The target is holo-[acyl-carrier-protein] synthase from Caldicellulosiruptor bescii.

Target sequence: MIFNIGIDVVEVDRFKDMKRFDEFLKRVFTSCELEYIKQKRYNPETIAGYFAAKEAVAKALSTGVVFCFKDIEIQKGKTGCPMVKLYNRAEALCFELGIKNIVVSISHQKSVAVAVAIAEK

Starting antibody Fv, with heavy (HC) and light (LC) chains each numbered sequentially: VH: QVQLVQSGAEVKKPGSSVKVSCKASGYNITDYAISWVRQAPGQGLEYLGIIYSLIDTTNYNEKFKGRVTITADKSTSTAYMELSSLRSEDTAVYYCARTAFPDYYSDGPIDVWGQGTMVTVSS VL: DVVMTQSPLSLPVTLGQPASISCRSSQHLSLGKSPAGLYWFQQRPGQSPRRLIYKVSNRDSGVPDRFSGSGSGTDFTLKISRVEAEDVGVYYCMQGFQYPLTFGQGTKLEIK

This is the structural model for those sequences.
């Protein structure tokens, strides 16, 4: 049963020539995500896609609860598709709401990245 | 030493817009978020929204239905709040406030307040 | 939106006596083991608000130890063990658990 859906659209240009770029990366992304971003040579499309995915997941949780970006981790699954891992307050929220699974899909072109998240009960 | 200094009082006509500035000093504006809160005369505190200037992300109170826009200029360490389509009930003191990023280890959201900016909406 | 309800709204107190302010939220302000997102502010006459207490019971730097916060779930309390003349003002609780952040109505503390 679908609890909710979240969609986010992010402009890729936000991550080109960004001031305080290292601090942004450290504040927003987990060490696992940073390793993948580093592997992709800090490609702005990759960063935009992961950022959009985190925001889409936050919207799919749809409670307005204050939690940090690192509580939502985007991982590569065995097939290469993105997977969601939750920590801390985001994980506790899923337990409280009876959410069993969150699926995410990421697509991007030259100028934008789009992510969709579906939270399932 | 941490200070938030706001722009001066304004008198506006209904239907116009106001843009209040909030200059941060004593810390780097990208290390914290900036929230905006208002207080109508003799009334309590009402949250308008927040900006995380490091990541250029905002969250707005839906009560204002897109009339509020919050921005930041990192080069001048200044946040701005613009409220459009002003009504007489928007007459209030508008505060900016430093807010910790959401983090289990931080002290919590709002910790330092600006001096306030009186906005009067009258015909 | 999370509704924050304060009681009393007006609190006349004799100098040197204790004062207690109640704040109730319309829902729980924590999940699991996380501290509740409940905060207390003081607004002295003619001044901006000042944070007193963060996360239910932690005093901010420079706040006298006569101020204490307690509570859990949906019920929270700010106590002043001995009211001094400088404590006059309006006290607000706020929840920082869920957007939009919301405040109680305020409690005006006055010396009798």
């Amino acid at each position: 049963m679908i609890f909710n859906i979240g969609i986010d659209v992010v402009e890729v240009d936000r991550f080109k020539d960004m001031k305080r770029f290292d601090e942004f990366l450290k504040r927003v992304f987990t060490s696992c995500e940073l390793e993948y971003i580093k592997q992709k040579r800090y490609n702005p499309e990759t960063i935009a896609g992961y950022f959009a995915a985190k925001e889409a997941v936050a919207k799919a949780l749809s409670t307005g609860v204050v939690f940090c970006f690192k509580d939502i981790e985007i991982q590569k699954g065995k097939t290469g598709c993105p997977m969601v891992k939750l920590y801390n307050r985001a994980e506790a929220l899923c337990f409280e709401l009876g959410i069993k699974n969150i699926v995410v899909s990421i697509s991007h072109q030259k100028s934008v990245a789009v992510a969709v998240a579906i939270a399932e009960k | 030493q941490v200070q938030l200094v706001q722009s001066g009082a304004e008198v506006k006509k209904p239907g116009s817009s106001v843009k209040v500035s909030c200059k941060a000093s004593g810390y780097n504006i990208t290390d914290y978020a900036i929230s905006w809160v208002r207080q109508a005369p003799g009334q309590g505190l009402e949250y308008l929204g927040i900006i995380y200037s490091l990541i250029d992300t905002t969250n707005y109170n839906e009560k204002f239905k897109g009339r509020v826009t919050i921005t930041a200029d990192k080069s001048t360490s200044t946040a701005y709040m613009e409220l459009s389509s002003l009504r007489s009930e928007d007459t209030a003191v508008y505060y900016c406030a430093r807010t910790a990023f959401p983090d289990y280890y931080s002290d919590g959201p709002i910790d330092v307040w600006g001096q306030g900016t009186m906005v009067t909406v009258s015909s | 939106d999370v509704v924050m309800t304060q009681s009393p709204l007006s609190l006349p107190v004799t100098l040197g006596q204790p004062a207690s302010i109640s704040c109730r939220s319309s829902q729980h302000l924590s999940l699991g083991k996380s501290p509740a997102g409940l905060y207390w502010f003081q607004q002295r006459p003619g001044q901006s608000p000042r944070r007193l207490i963060y996360k239910v019971s932690n005093r901010d730097s420079g706040v006298p130890d006569r101020f204490s916060g307690s509570g859990s779930g949906t019920d929270f309390t700010l106590k002043i063990s001995r009211v001094e003349a400088e404590d006059v003002g309006v006290y607000y609780c706020m929840q920082g658990f869920q957007y939009p952040l919301t405040f109680g109505q305020g409690t005006k503390l006055e010396i009798k």

All structures and outcomes below are computed predictions rather than measurements, and real binding may differ.

## Design 1: HC D56Y and T57L

In CDR-H2, HC D56 only grazes target R14, and HC T57 grazes target E55. The modelled D56Y/T57L variant is seemingly no different as a binder, so the starting design remains the parent. The tyrosine lies against target R14 and M18, while the leucine makes no lasting contact. The added packing apparently brings no net benefit.

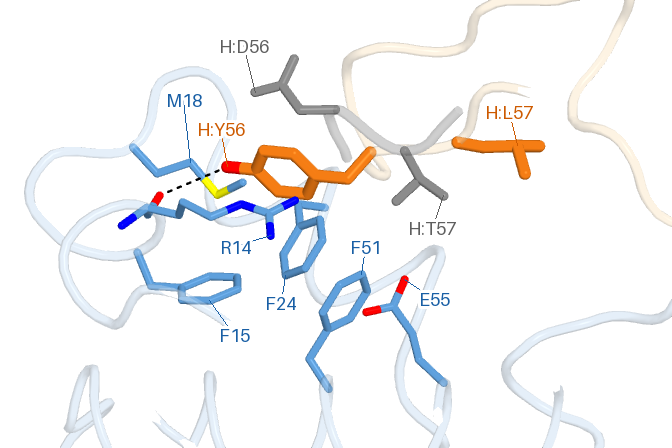
HC D56Y and T57L with target R14, F15, M18, F24, F51 and E55; old side chains are gray, new ones orange and target residues blue. Throughout, dashed lines are the polar contacts of just the one model drawn; only those that persist from model to model count as bonds in the text.

## Design 2: HC Y104W

HC Y104 in CDR-H3 rests on target N88 and R89 and hydrogen-bonds to the R89 backbone. With Y104W, the binder is predicted to bind less tightly. No reliable pose emerges, but tryptophan is bulkier and lacks the hydroxyl, and either difference could matter.

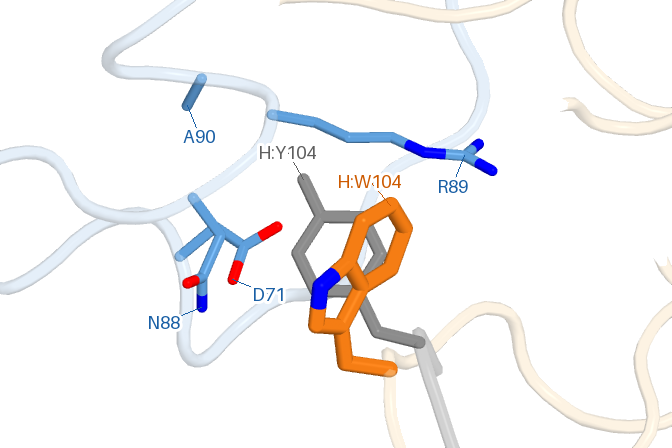
HC Y104W with target D71, N88, R89 and A90.

## Design 3: HC I55V

HC I55 in CDR-H2 contacts target F24 and F69, and its backbone hydrogen-bonds to target R14. Placed in the parent, I55V leaves predicted binding about where it was and is not retained. Valine keeps these contacts and adds target F51, suggesting that either branched side chain suits this aromatic patch.

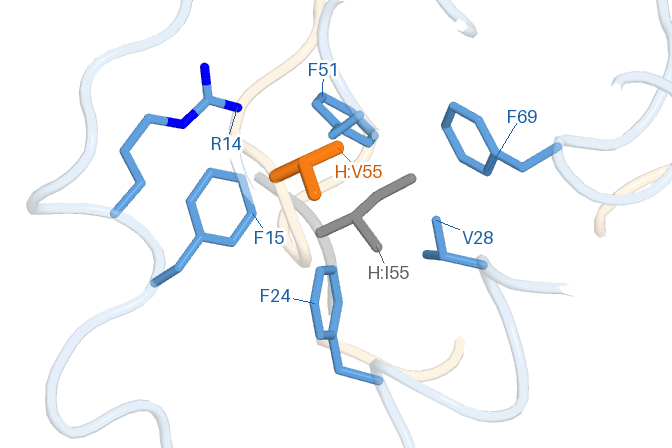
HC I55V with target R14, F24, F51 and F69.

## Design 4: LC L31P and A36S

In CDR-L1, LC L31 sits against target A92, L93 and E96, whereas LC A36 has no stable contact. With L31P and A36S, the binder is expected to bind far less tightly. Its placement is uncertain. Proline may distort the loop and lose contact with the target helix, but neither substitution is tested alone.

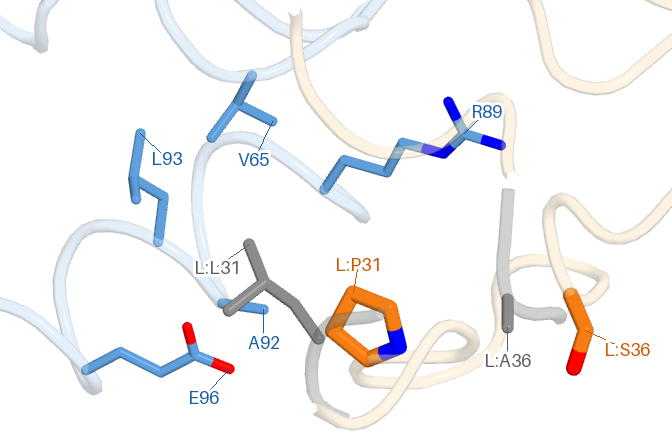
LC L31P and A36S with target V65, R89, A92, L93 and E96.

## Design 5: HC T57S and LC Y99F

HC T57 brushes target E55. LC Y99 in CDR-L3 contacts target V66 and shares a backbone hydrogen bond with target G64. The modelled T57S/Y99F variant is seemingly a much weaker binder, with no dependable pose. The parent's contacts do not explain this, since phenylalanine could in principle preserve both tyrosine interactions.

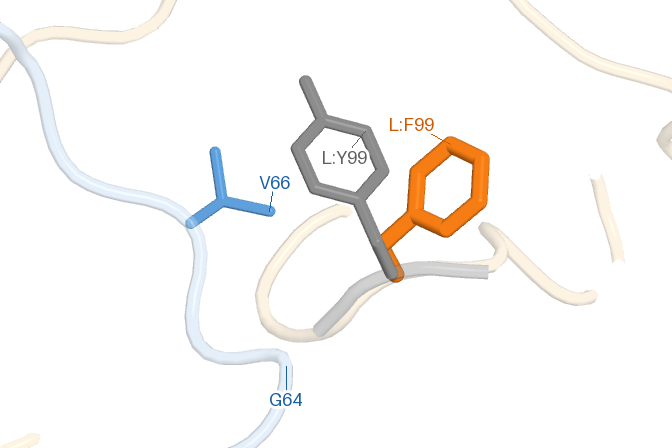
LC Y99F with target G64 and V66.

## Design 6: HC P102D and LC L31P

HC P102 in CDR-H3 lies on target V66 and F67, and LC L31 meets the target helix around L93. With P102D and L31P, predicted binding is far weaker, and the complex is poorly defined. A charge beside hydrophobic residues, a constrained CDR-L1, or both could be responsible.

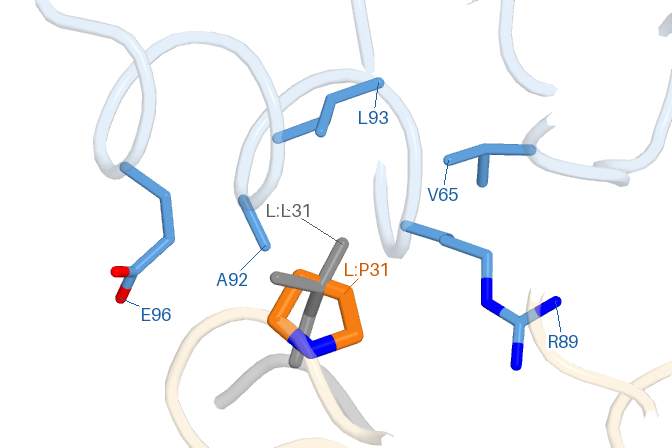
LC L31P with target V65, R89, A92, L93 and E96.

## Design 7: HC N28T

HC N28 in CDR-H1 leans on target R20 and hydrogen-bonds to it. N28T leaves computed binding essentially unchanged, and the parent stays. Threonine only skims the arginine, which suggests that this hydrogen bond contributes little.

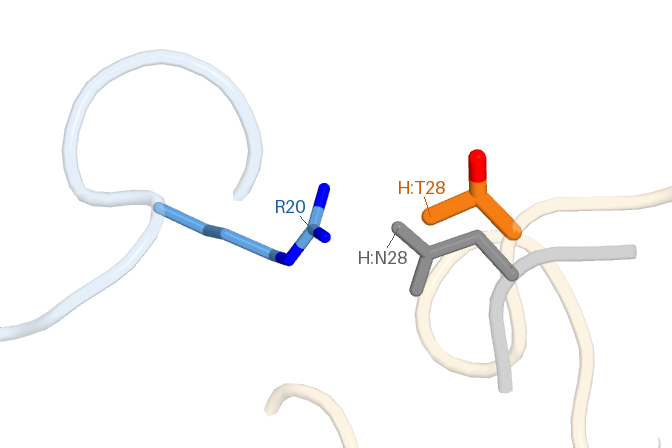
HC N28T with target R20.

## Design 8: HC I55M and LC L31R

HC I55 contacts target F24 and F69, and LC L31 contacts target A92, L93 and E96. With I55M and L31R, the binder is expected to bind much less tightly and cannot be placed with confidence. Methionine may fit the aromatic patch poorly, or arginine may be unsuited to a partly hydrophobic surface near target R89.

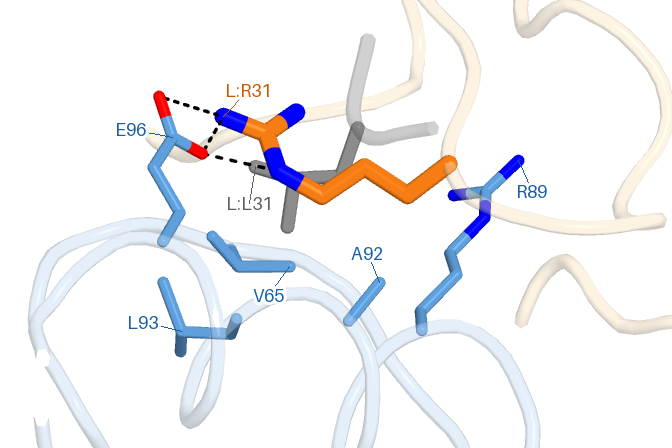
LC L31R with target V65, R89, A92, L93 and E96.

## Design 9: LC Y99S

LC Y99 engages the target loop at G64 and V66. Modelled with the target, the Y99S variant is seemingly a weaker binder. Its contacts are uncertain, but serine is probably too small to replace the ring against target V66.

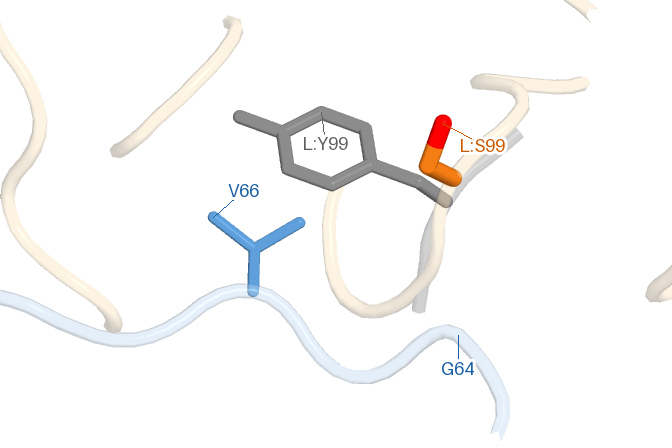
LC Y99S with target G64 and V66.

## Design 10: HC T30E

HC T30 in CDR-H1 hydrogen-bonds to target R20. With T30E, the binder is predicted to bind more tightly, and this design becomes the parent. Glutamate lies against the arginine, while HC T57 gains a hydrogen bond to target E55 and LC L31 reaches target R89. Charge complementarity may help, although no new salt bridge appears.

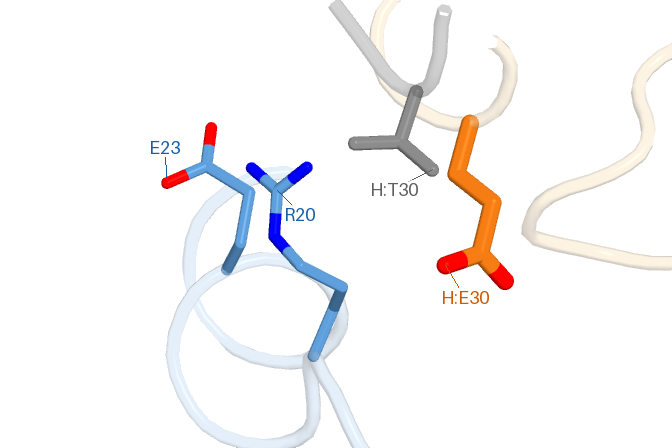
HC T30E with target R20 and E23.

## Design 11: HC D103L and LC Y99Q

HC D103 in CDR-H3 lightly touches target R27 and C68, and LC Y99 contacts target G64 and V66. Together, D103L and Y99Q cause a large unfavorable shift in predicted binding. No pose is trustworthy. Loss of the tyrosine is a plausible cause, given design 9, but removing the aspartate may also contribute.

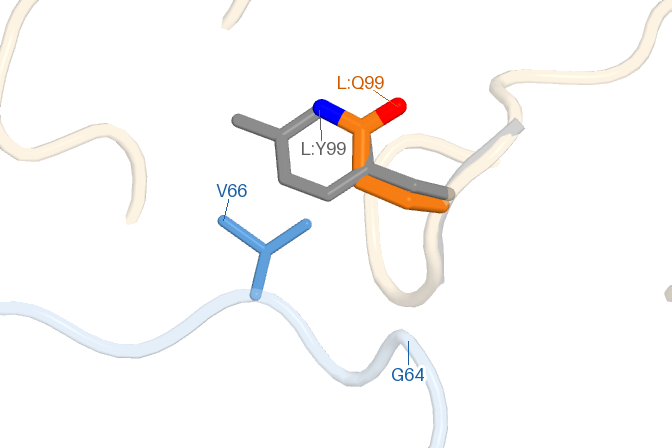
LC Y99Q, overlaid on the parent's pose, with target G64 and V66.

## Design 12: LC G37D and F97L

LC G37 in CDR-L1 has no persistent contact. LC F97 in CDR-L3 touches target V65 and R89 and shares a backbone hydrogen bond with target V66. With G37D and F97L, the binder is expected to bind more tightly, and both are carried forward. Aspartate forms a salt bridge with target R89, leucine keeps only the backbone bond, and HC E30 gains a salt bridge to target R20. The charge pairing plausibly helps, though neither substitution is isolated.

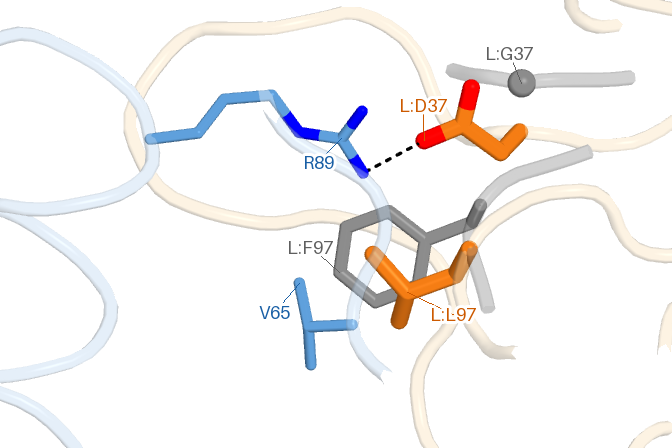
LC G37D and F97L with target V65 and R89.

## Design 13: HC A33G

HC A33 in CDR-H1 makes no sustained contact with the target. The modelled A33G variant is seemingly a stronger binder and becomes the parent. Glycine makes no such contact either, although LC L97 now settles against target R89. Removing the methyl group may let the loops adjust; direct contacts do not explain the gain.

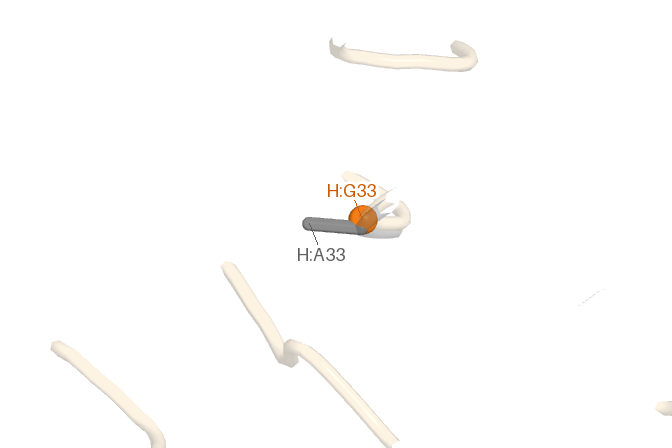
HC A33G, with no target residue close enough to draw.

## Design 14: HC N28E

In the current parent, HC N28 rests on target R20. With N28E, the binder is predicted to bind about as tightly, and asparagine is kept. Glutamate makes the same contact without a salt bridge, perhaps adding little because HC E30 and D31 already supply negative charge nearby.

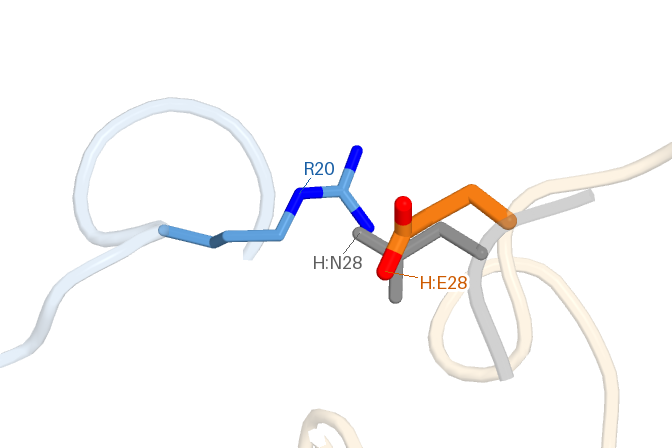
HC N28E with target R20.

## Design 15: HC D31G

HC D31 in CDR-H1 forms a salt bridge with target R20 but lies near the like-charged target E23. Placed in the parent, D31G shifts predicted binding sharply for the worse. Glycine only grazes target E23 and R27, and HC P102 loses contact with target F67. The salt bridge probably outweighs any repulsion, and glycine may also loosen the loop.

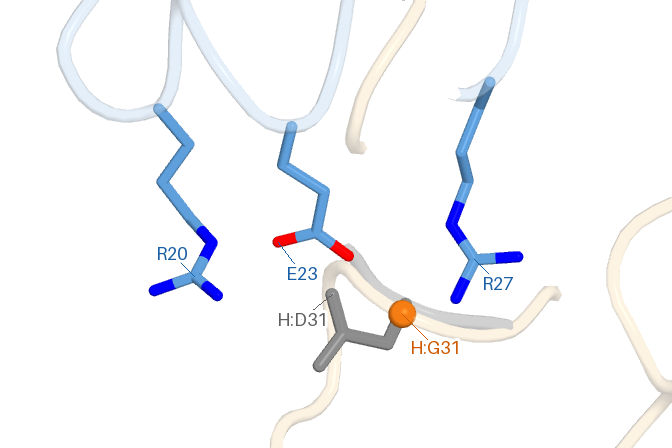
HC D31G with target R20, E23 and R27.

## Design 16: HC D56E

HC D56 makes marginal contact with target R14. With D56E, the binder is expected to bind about as tightly, so the parent stands. The longer side chain lies against the arginine and forms a salt bridge, whose benefit may be offset by the cost of desolvating and ordering it.

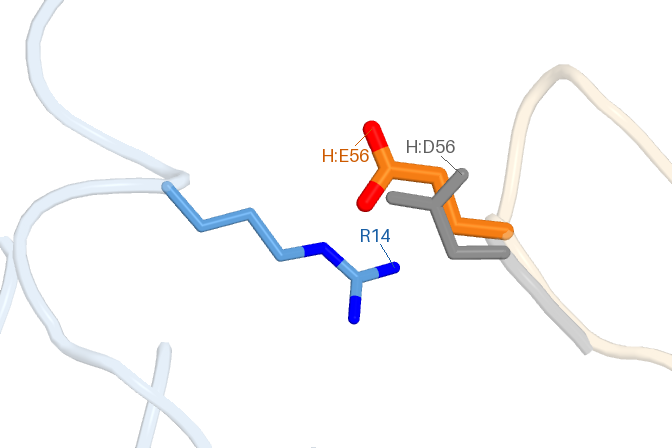
HC D56E with target R14.

## Design 17: HC T57S

HC T57 scarcely reaches target E55. The modelled T57S variant is seemingly no different as a binder and is not retained. Serine holds no steady contact, so this position appears to contribute little. That points to LC Y99F as the likelier cause of the loss in design 5, although the parents differ.

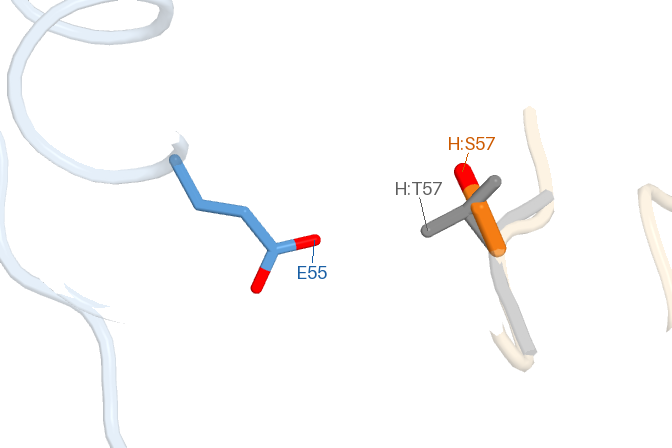
HC T57S with target E55.

## Final design and target preferences

Design 13 is the best overall. It carries HC T30E and A33G with LC G37D and F97L, has a confidently modelled interface, and is predicted to bind far better than the start.

Final sequence: VH: QVQLVQSGAEVKKPGSSVKVSCKASGYNIEDYGISWVRQAPGQGLEYLGIIYSLIDTTNYNEKFKGRVTITADKSTSTAYMELSSLRSEDTAVYYCARTAFPDYYSDGPIDVWGQGTMVTVSS VL: DVVMTQSPLSLPVTLGQPASISCRSSQHLSLGKSPADLYWFQQRPGQSPRRLIYKVSNRDSGVPDRFSGSGSGTDFTLKISRVEAEDVGVYYCMQGLQYPLTFGQGTKLEIK

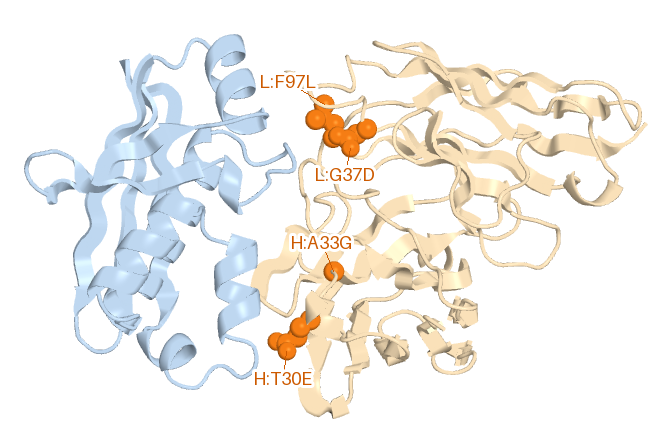
The final complex, with the target pale blue, the binder pale orange and side chains that differ from the start as orange spheres.

The predictions favor acidic side chains facing two target arginines: HC D31 and E30 at R20, and LC D37, tested only alongside LC L97, at R89. They also favor glycine at HC position 33, apparently indirectly.

The favored design keeps hydrophobic or aromatic side chains across the rest of the site. HC L54 and a branched residue at HC position 55 cover target F24, HC F101 meets target R27, and HC P102 sits on target V66 to C68. LC L31 lies along the target helix at A92 and L93, while LC L97 and Y99 form backbone bonds to target V66 and G64. Among the residues tried, tyrosine is preferred at LC position 99 and HC position 104.

The predictions argue against replacing either tyrosine or removing the HC D31 side chain. Proline or arginine at LC position 31, HC I55M, HC P102D and HC D103L are also suspect, though seen only in paired substitutions. HC positions 28, 56 and 57 appear tolerant, but extra contacts there, even a salt bridge, bring no predicted gain.